The binder covers an exposed β-strand of its target, the tail that follows it and a neighbouring helix. The target is a bacterial protein containing the ligand-binding domain of an AsnC/Lrp transcription regulator, and the binder is a 73-residue minibinder.

Target sequence: MAVAAYLLINTANGMEEKVVKSLRKIKGVQHAHVVTGLHDVICFVSGKDLNAVKKIIMNGIRGVKGIQRTVTCFALDVSM

Starting binder sequence: HPIRPMSPEDFANMVKEMRRKGQPPIVIVIIEEDPNGEGEGYAILIDKNGNKEYYKLASPKAARRLAELLYAL

In silico complex, binder last:
């Protein structure tokens, strides 16, 4: 069962495009875009399971220079 | 809107009981953190009628634990 998360990212001033380019290089990052509003970048990640998504975020995304804050929203469907 | 503190285990048990009663909720787990992993963890519970309840977890680590418990249900 696939697991997905949306990340809302604030970057250091002027780092938005550099952050997007870095995010797009990470295996499991499906989309990354500079956006307007309260956040600077939106990112969508997916993996085969929760552990895969956790690794993408913890080991990949967290290491990208220019990220100042991340809000991660897990798309969990626990309804049966 | 009031935000209620809750442990991951208590939250997961509440969801499990709602499922047992045939009233499974939608749960959104939200983790806000800086690059050092410091920040906040939240959960939103949406019942079958669309009513939203907001919960705070002790940490980003606790929110990740909740996601693990919910995924395993």
């Amino acid at each position: 069962m696939a697991v997905a998360a949306y990340l809302l990212i604030n970057t250091a001033n002027g780092m938005e495009e550099k952050v997007v380019k870095s995010l797009r290089k990470i295996k499991g990052v499906q989309h990354a875009h500079v956006v307007t509003g309260l956040h600077d970048v939106i990112c969508f990640v997916s993996g085969k399971d929760l552990n895969a998504v956790k690794k993408i975020i913890m080991n990949g995304i967290r290491g990208v220079k220019g990220i100042q804050r991340t809000v991660t929203c897990f798309a969990l469907d626990v309804s049966m | 809107h009031p935000i209620r503190p809750m442990s991951p285990e208590d939250f997961a048990n509440m969801v499990k009981e709602m499922r047992r009663k045939g009233q499974p909720p939608i749960v959104i787990v939200i983790i806000e953190e800086d690059p050092n992993g410091e920040g906040e963890g939240y959960a939103i519970l949406i019942d079958k009628n669309g009513n939203k309840e907001y919960y705070k977890l002790a940490s980003p680590k606790a929110a990740r634990r909740l996601a693990e418990l919910l995924y395993a249900l």

At the start, V29, I31 and E33 in the binder's first strand form backbone hydrogen bonds with target F74, T72 and T70, respectively. The binder's second helix lies against the target helix bearing L50, K54 and M58, while its first helix reaches the tail.

Each round makes a swap in the parent sequence, meaning the best binder so far. All structures and outcomes come from comparing computer predictions of the complex, and none is measured.

## Round 1: E33L

E33L is a predicted regression from the parent sequence. In the binder's first strand, E33 pairs its backbone with target T70 and forms a salt bridge with target R62. With leucine there, the binder cannot be placed reliably on the target. Leucine offers the same backbone groups but no charge, so the missing salt bridge is the likely cause. E33 stays.

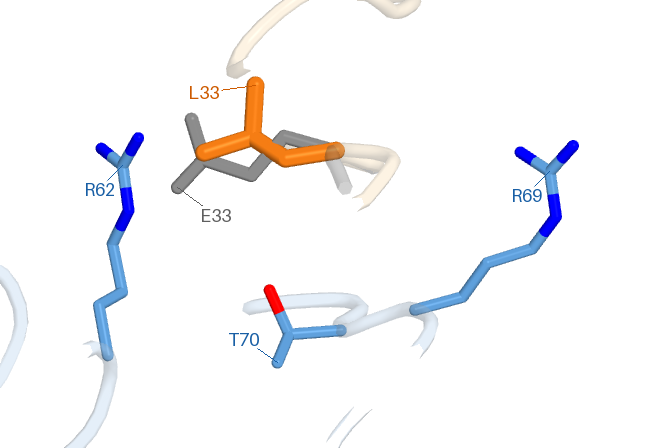
Binder swap E33L, with the old side chain in gray, the new one in orange and target R62, R69 and T70 in blue. Throughout, dashed lines are the polar contacts of just the one model drawn; the text goes by what most predictions agree on, which may be fewer bonds.

## Round 2: E33H

The E33H variant is predicted to be a weaker binder than the parent sequence. Again, no trustworthy arrangement of the complex emerges. Histidine can form hydrogen bonds but has no negative charge to offer target R62, which suggests that polarity alone is not enough. The swap is dropped.

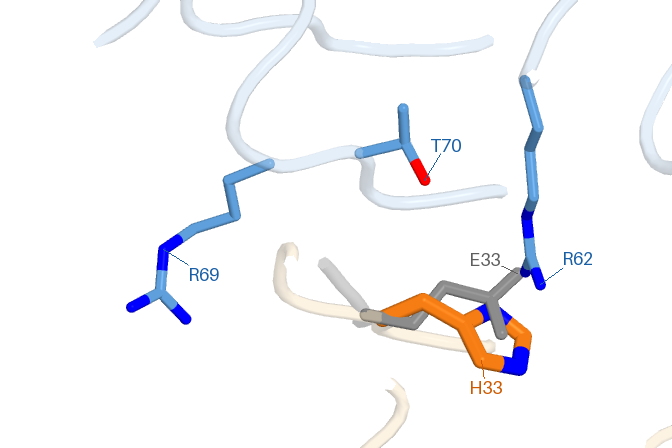
Binder swap E33H beside target R62, R69 and T70.

## Round 3: E33Y

The sequence containing E33Y is expected to bind the target more loosely. An aromatic ring can stack against arginine, yet tyrosine also leaves the binder's position uncertain. Leucine, histidine and tyrosine all remove the carboxylate facing target R62, so that charge pair probably helps anchor the strand. The parent keeps E33.

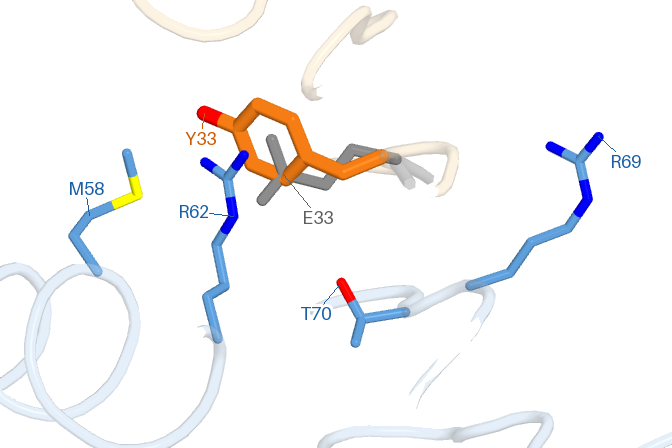
Binder swap E33Y with target M58, R62, R69 and T70.

## Round 4: E68D

E68D comes out as a computed improvement on the parent sequence. In the binder's second helix, E68 rests against target L50 and forms a salt bridge with target K54. Aspartate, one methylene shorter, keeps the bridge and gives up the leucine contact.

Elsewhere, binder L70 gains contact with target V78, and binder Y71 with target D49, while binder V29 and I30 draw away from target L76 and C73, respectively. The shorter acid may let the helix settle differently, although no single contact explains the gain. E68D is carried forward.

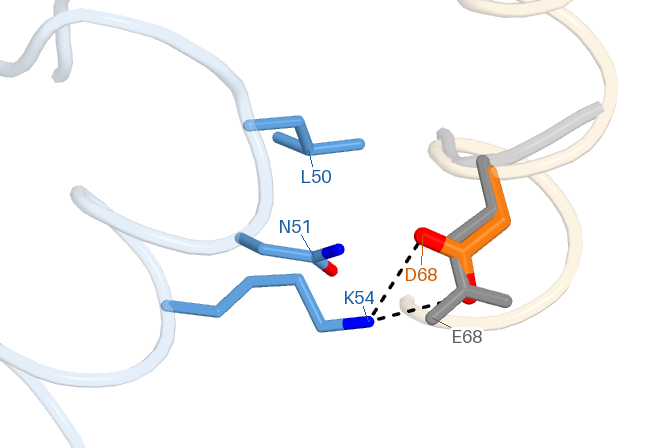
Binder swap E68D facing target L50, N51 and K54.

## Round 5: E53D

The E53D variant is about the same as the parent sequence in predicted binding. Position 53 lies in the binder's third strand, where neither acid makes lasting contact with the target. The chemical change is the same as in round 4, but here it has no partner across the interface to affect. E53 stays.

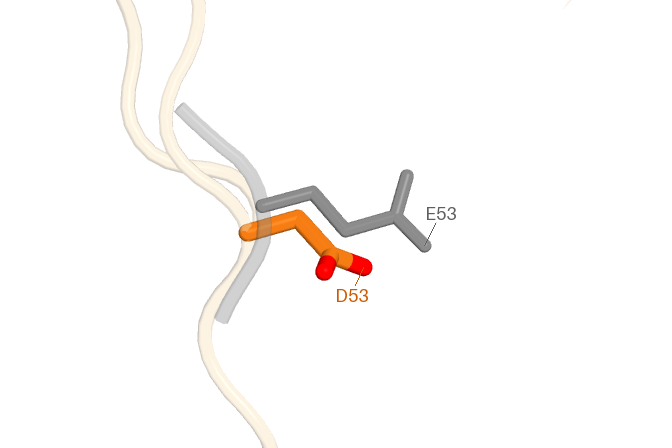
Binder swap E53D, with no target residue near enough to draw.

## Round 6: G37Q

The sequence containing G37Q is predicted to hold the target more loosely. G37 sits in a binder loop and only grazes target R62, yet with glutamine the complex has no dependable geometry. Glycine may allow a backbone turn that glutamine resists, or the added side chain may crowd the interface. The contacts cannot distinguish these explanations. G37 is retained.

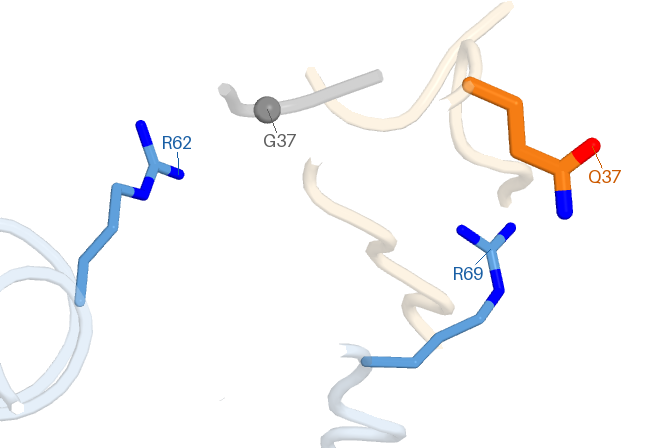
Binder swap G37Q, laid onto the parent's pose, near target R62 and R69.

## Round 7: V15M

V15M brings essentially no predicted change from the parent sequence. V15, in the binder's first helix, touches target V78, whereas methionine finds no consistent partner despite its length. This small hydrophobic contact appears dispensable, but replacing it offers no advantage, and V15 stays.

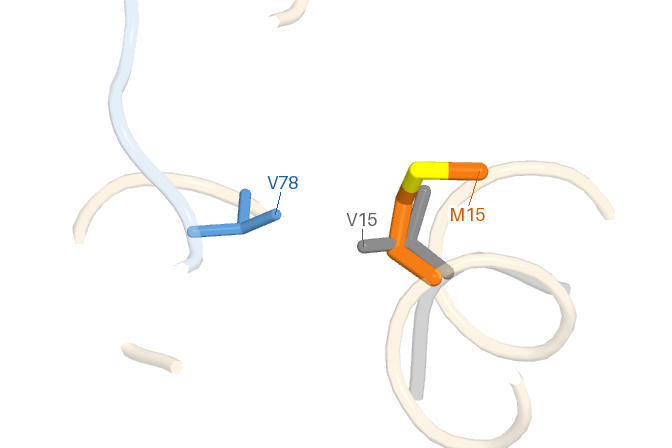
Binder swap V15M near target V78.

## Round 8: Y71G

The Y71G variant is modelled as a weaker binder than the parent sequence. From the binder's second helix, Y71 lies against target V3, D49 and L50, and glycine loses all of this contact. The ring probably matters because it covers a largely hydrophobic patch, and glycine may also loosen the helix. The parent keeps Y71.

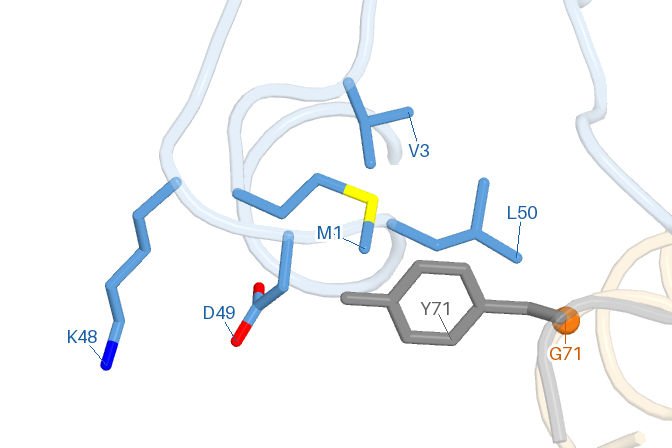
Binder swap Y71G with target M1, V3, K48, D49 and L50.

## Round 9: A67G

The sequence containing A67G is expected to bind about as tightly as the parent sequence. A67, also in the binder's second helix, just brushes target L50 and L76, and glycine does likewise. The methyl group seems to add little. Tolerance of glycine here also suggests that the loss in round 8 owes more to the missing ring than to helix flexibility. A67 stays.

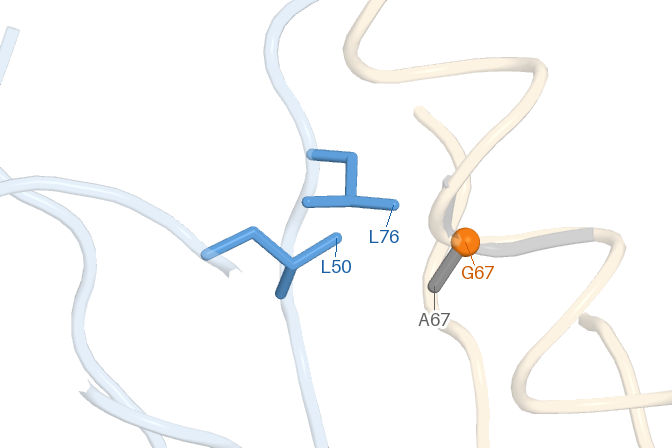
Binder swap A67G beside target L50 and L76.

## Round 10: P25I

P25I is a predicted improvement on the parent sequence. P25 sits in the loop leading into the binder's first strand and leans on target V78. Isoleucine keeps that contact, and its backbone now forms hydrogen bonds with the backbone of target V78 and with target S79. Binder P24 loses its own contact with that serine.

Proline has no backbone NH to donate, and its ring restricts the chain. Replacing it plausibly lets the strand pairing continue along the target's tail, so the gain may owe more to the backbone than to isoleucine itself. P25I joins E68D in the parent.

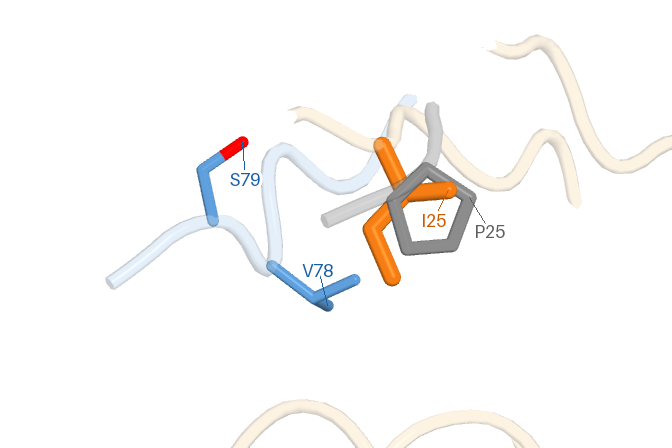
Binder swap P25I alongside target V78 and S79.

## Round 11: D68R

The D68R variant is computed to be a weaker binder than the parent sequence. The salt bridge from binder D68 to target K54 gives way to a positive arginine close to a positive lysine. Trading attraction for repulsion is the likely cost, and D68 stays.

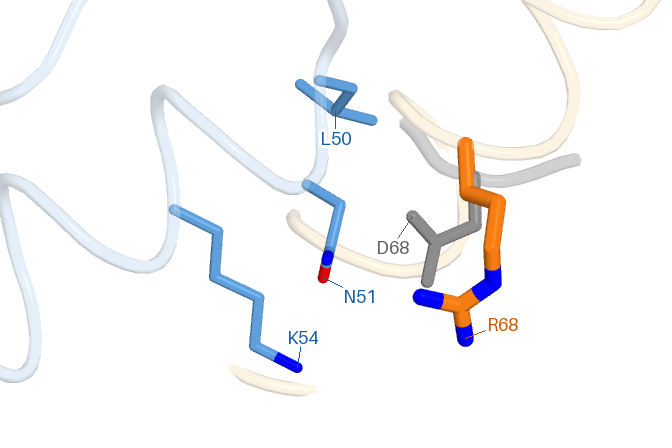
Binder swap D68R facing target L50, N51 and K54.

## Round 12: R64W

The sequence containing R64W is predicted to bind the target far more tightly. R64, in the binder's second helix, touches target M58 but brings its positive charge near target R62. Tryptophan removes that conflict and nestles against target K54, I57, M58 and F74. Binder Y71 also gains contact with target F74, while binder R19 loses a hydrogen bond to the backbone of target V78.

The broad indole ring seems well suited to this mostly hydrophobic surface between the target's helix and strand. Better packing and relief of repulsion arrive together, so their shares cannot be separated. R64W is carried forward.

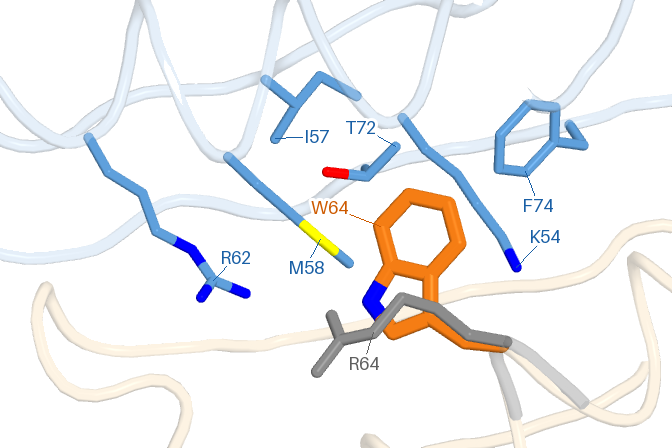
Binder swap R64W among target K54, I57, M58, R62, T72 and F74.

## Round 13: I25P

I25P is a large predicted regression from the parent sequence. The restored proline still touches target V78, but the binder loop's backbone hydrogen bonds to target V78 and S79 disappear. Binder P24 regains target S79, and binder R19 loses target M80. This reversal supports the backbone explanation from round 10 and indicates that binder W64 does not make the pairing redundant. I25 stays.

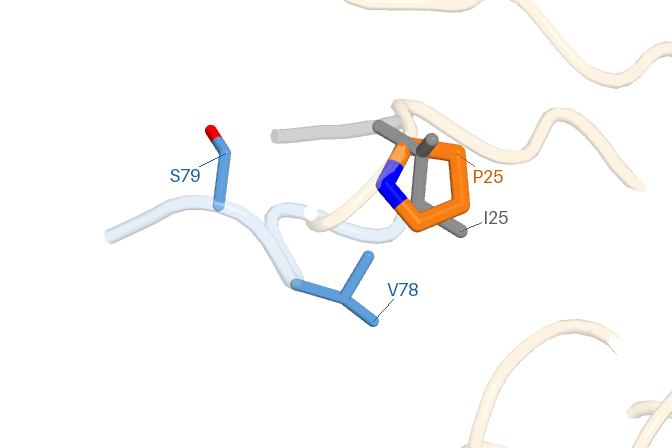
Binder swap I25P alongside target V78 and S79.

## Round 14: D34H

The D34H variant is much like the parent sequence in modelled binding. D34, in the loop after the binder's first strand, only skims target Q68 and R69. Histidine forms a hydrogen bond to the glutamine's backbone and rests against the arginine, while binder R19 loses contact with target M80. New contacts at the rim need not yield a net gain, perhaps because water competes for these groups. D34 stays.

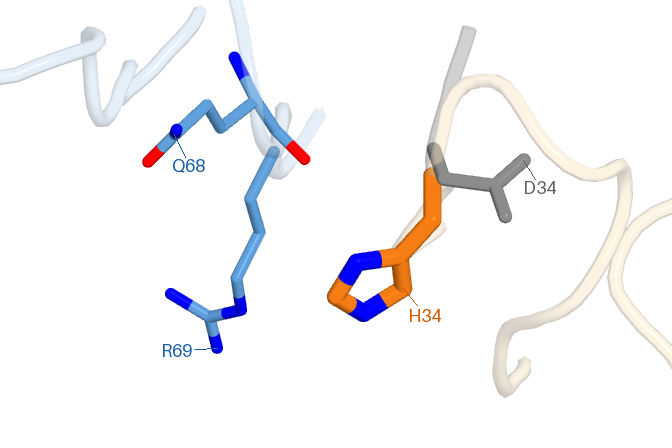
Binder swap D34H next to target Q68 and R69.

## Round 15: V27M

The sequence containing V27M is expected to bind far more loosely. V27, in the binder's first strand, pairs its backbone with target L76. Methionine preserves this pairing and adds contact with target V78, but binder I25 loses its backbone hydrogen bond to target S79.

These modest changes do not explain so large a drop. One possibility is that compact, β-branched valine supports the strand's shape better than long, flexible methionine. The parent keeps V27.

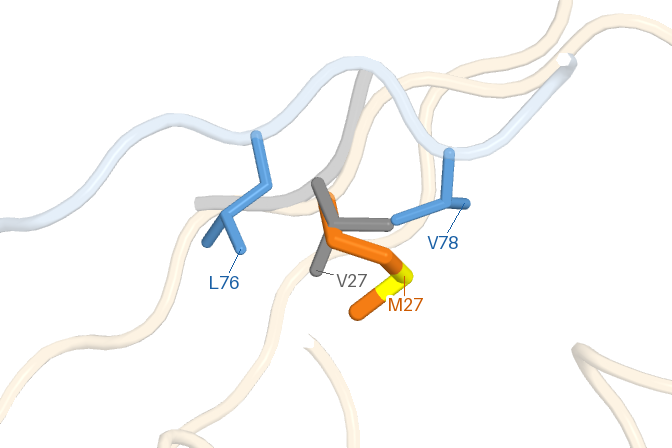
Binder swap V27M with target L76 and V78.

## Round 16: I30S

I30S makes no appreciable computed difference from the parent sequence. At this position in the binder's first strand, both residues make only glancing contact with target V71, T72 and C73, which probably explains the tolerance. Binder W64 gains target T72, binder R19 loses target M80, and binder I25 loses its hydrogen bond to target S79. Since that bond goes here without a net penalty, its loss alone is unlikely to explain round 15. I30 stays.

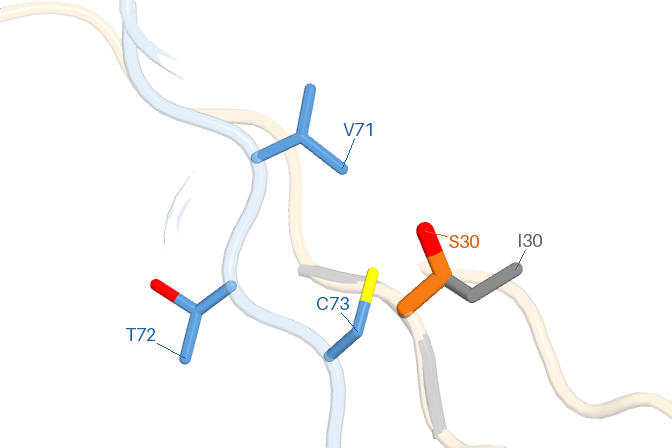
Binder swap I30S across from target V71, T72 and C73.

## Round 17: D68E

The D68E variant is predicted to bind about as well as the parent sequence. Glutamate keeps the salt bridge to target K54, and both it and binder A67 come into contact with target L50. The advantage of aspartate in round 4 is no longer evident now that P25I/R64W are present. The preferred length seems to depend on context, while negative charge is the consistent theme. D68 stays.

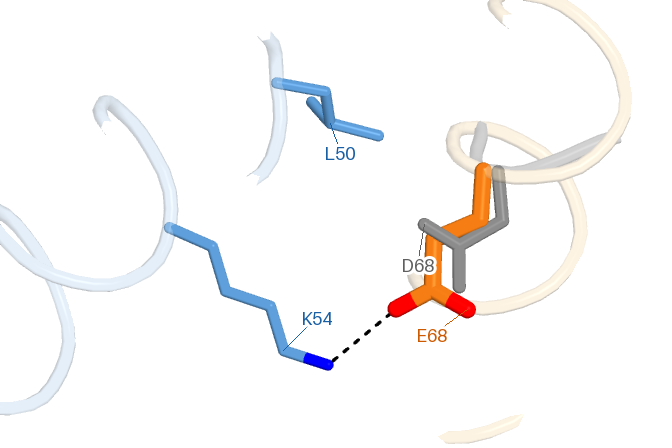
Binder swap D68E facing target L50 and K54.

## The resulting design

The best design overall carries P25I/R64W/E68D. It is predicted to bind far better than the starting sequence, and its interface is modelled with confidence.

Final binder sequence: HPIRPMSPEDFANMVKEMRRKGQPIIVIVIIEEDPNGEGEGYAILIDKNGNKEYYKLASPKAAWRLADLLYAL

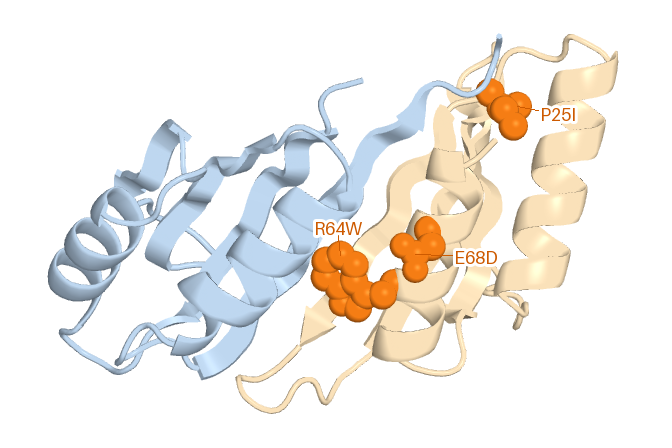
The whole final complex, with the target in pale blue, the binder in pale orange and the side chains changed by P25I/R64W/E68D as orange spheres.

## What this target wants

The predictions favor a binder that pairs its backbone along the target's strand and into the tail, with binder positions 33, 31, 29, 27 and 25 meeting target T70, T72, F74, L76 and V78. Binder position 25 appears to need an available backbone NH, which isoleucine supplies, and valine suits position 27.

On the binder's second helix, they favor large aromatic side chains: W64 against target K54, I57, M58 and F74, and Y71 against target V3, L50, F74 and L76. They also favor acids opposite the target's positive charges, with binder E33 facing target R62 and aspartate or glutamate at binder position 68 facing target K54.

The binder choices to avoid, on these predictions, are proline at 25, methionine at 27, loss of the acid at 33, glutamine in place of G37, arginine at 64 or 68, and removal of the ring at 71. Binder positions 15, 30, 34, 53 and 67 tolerate the swaps tried but show no predicted gain from them.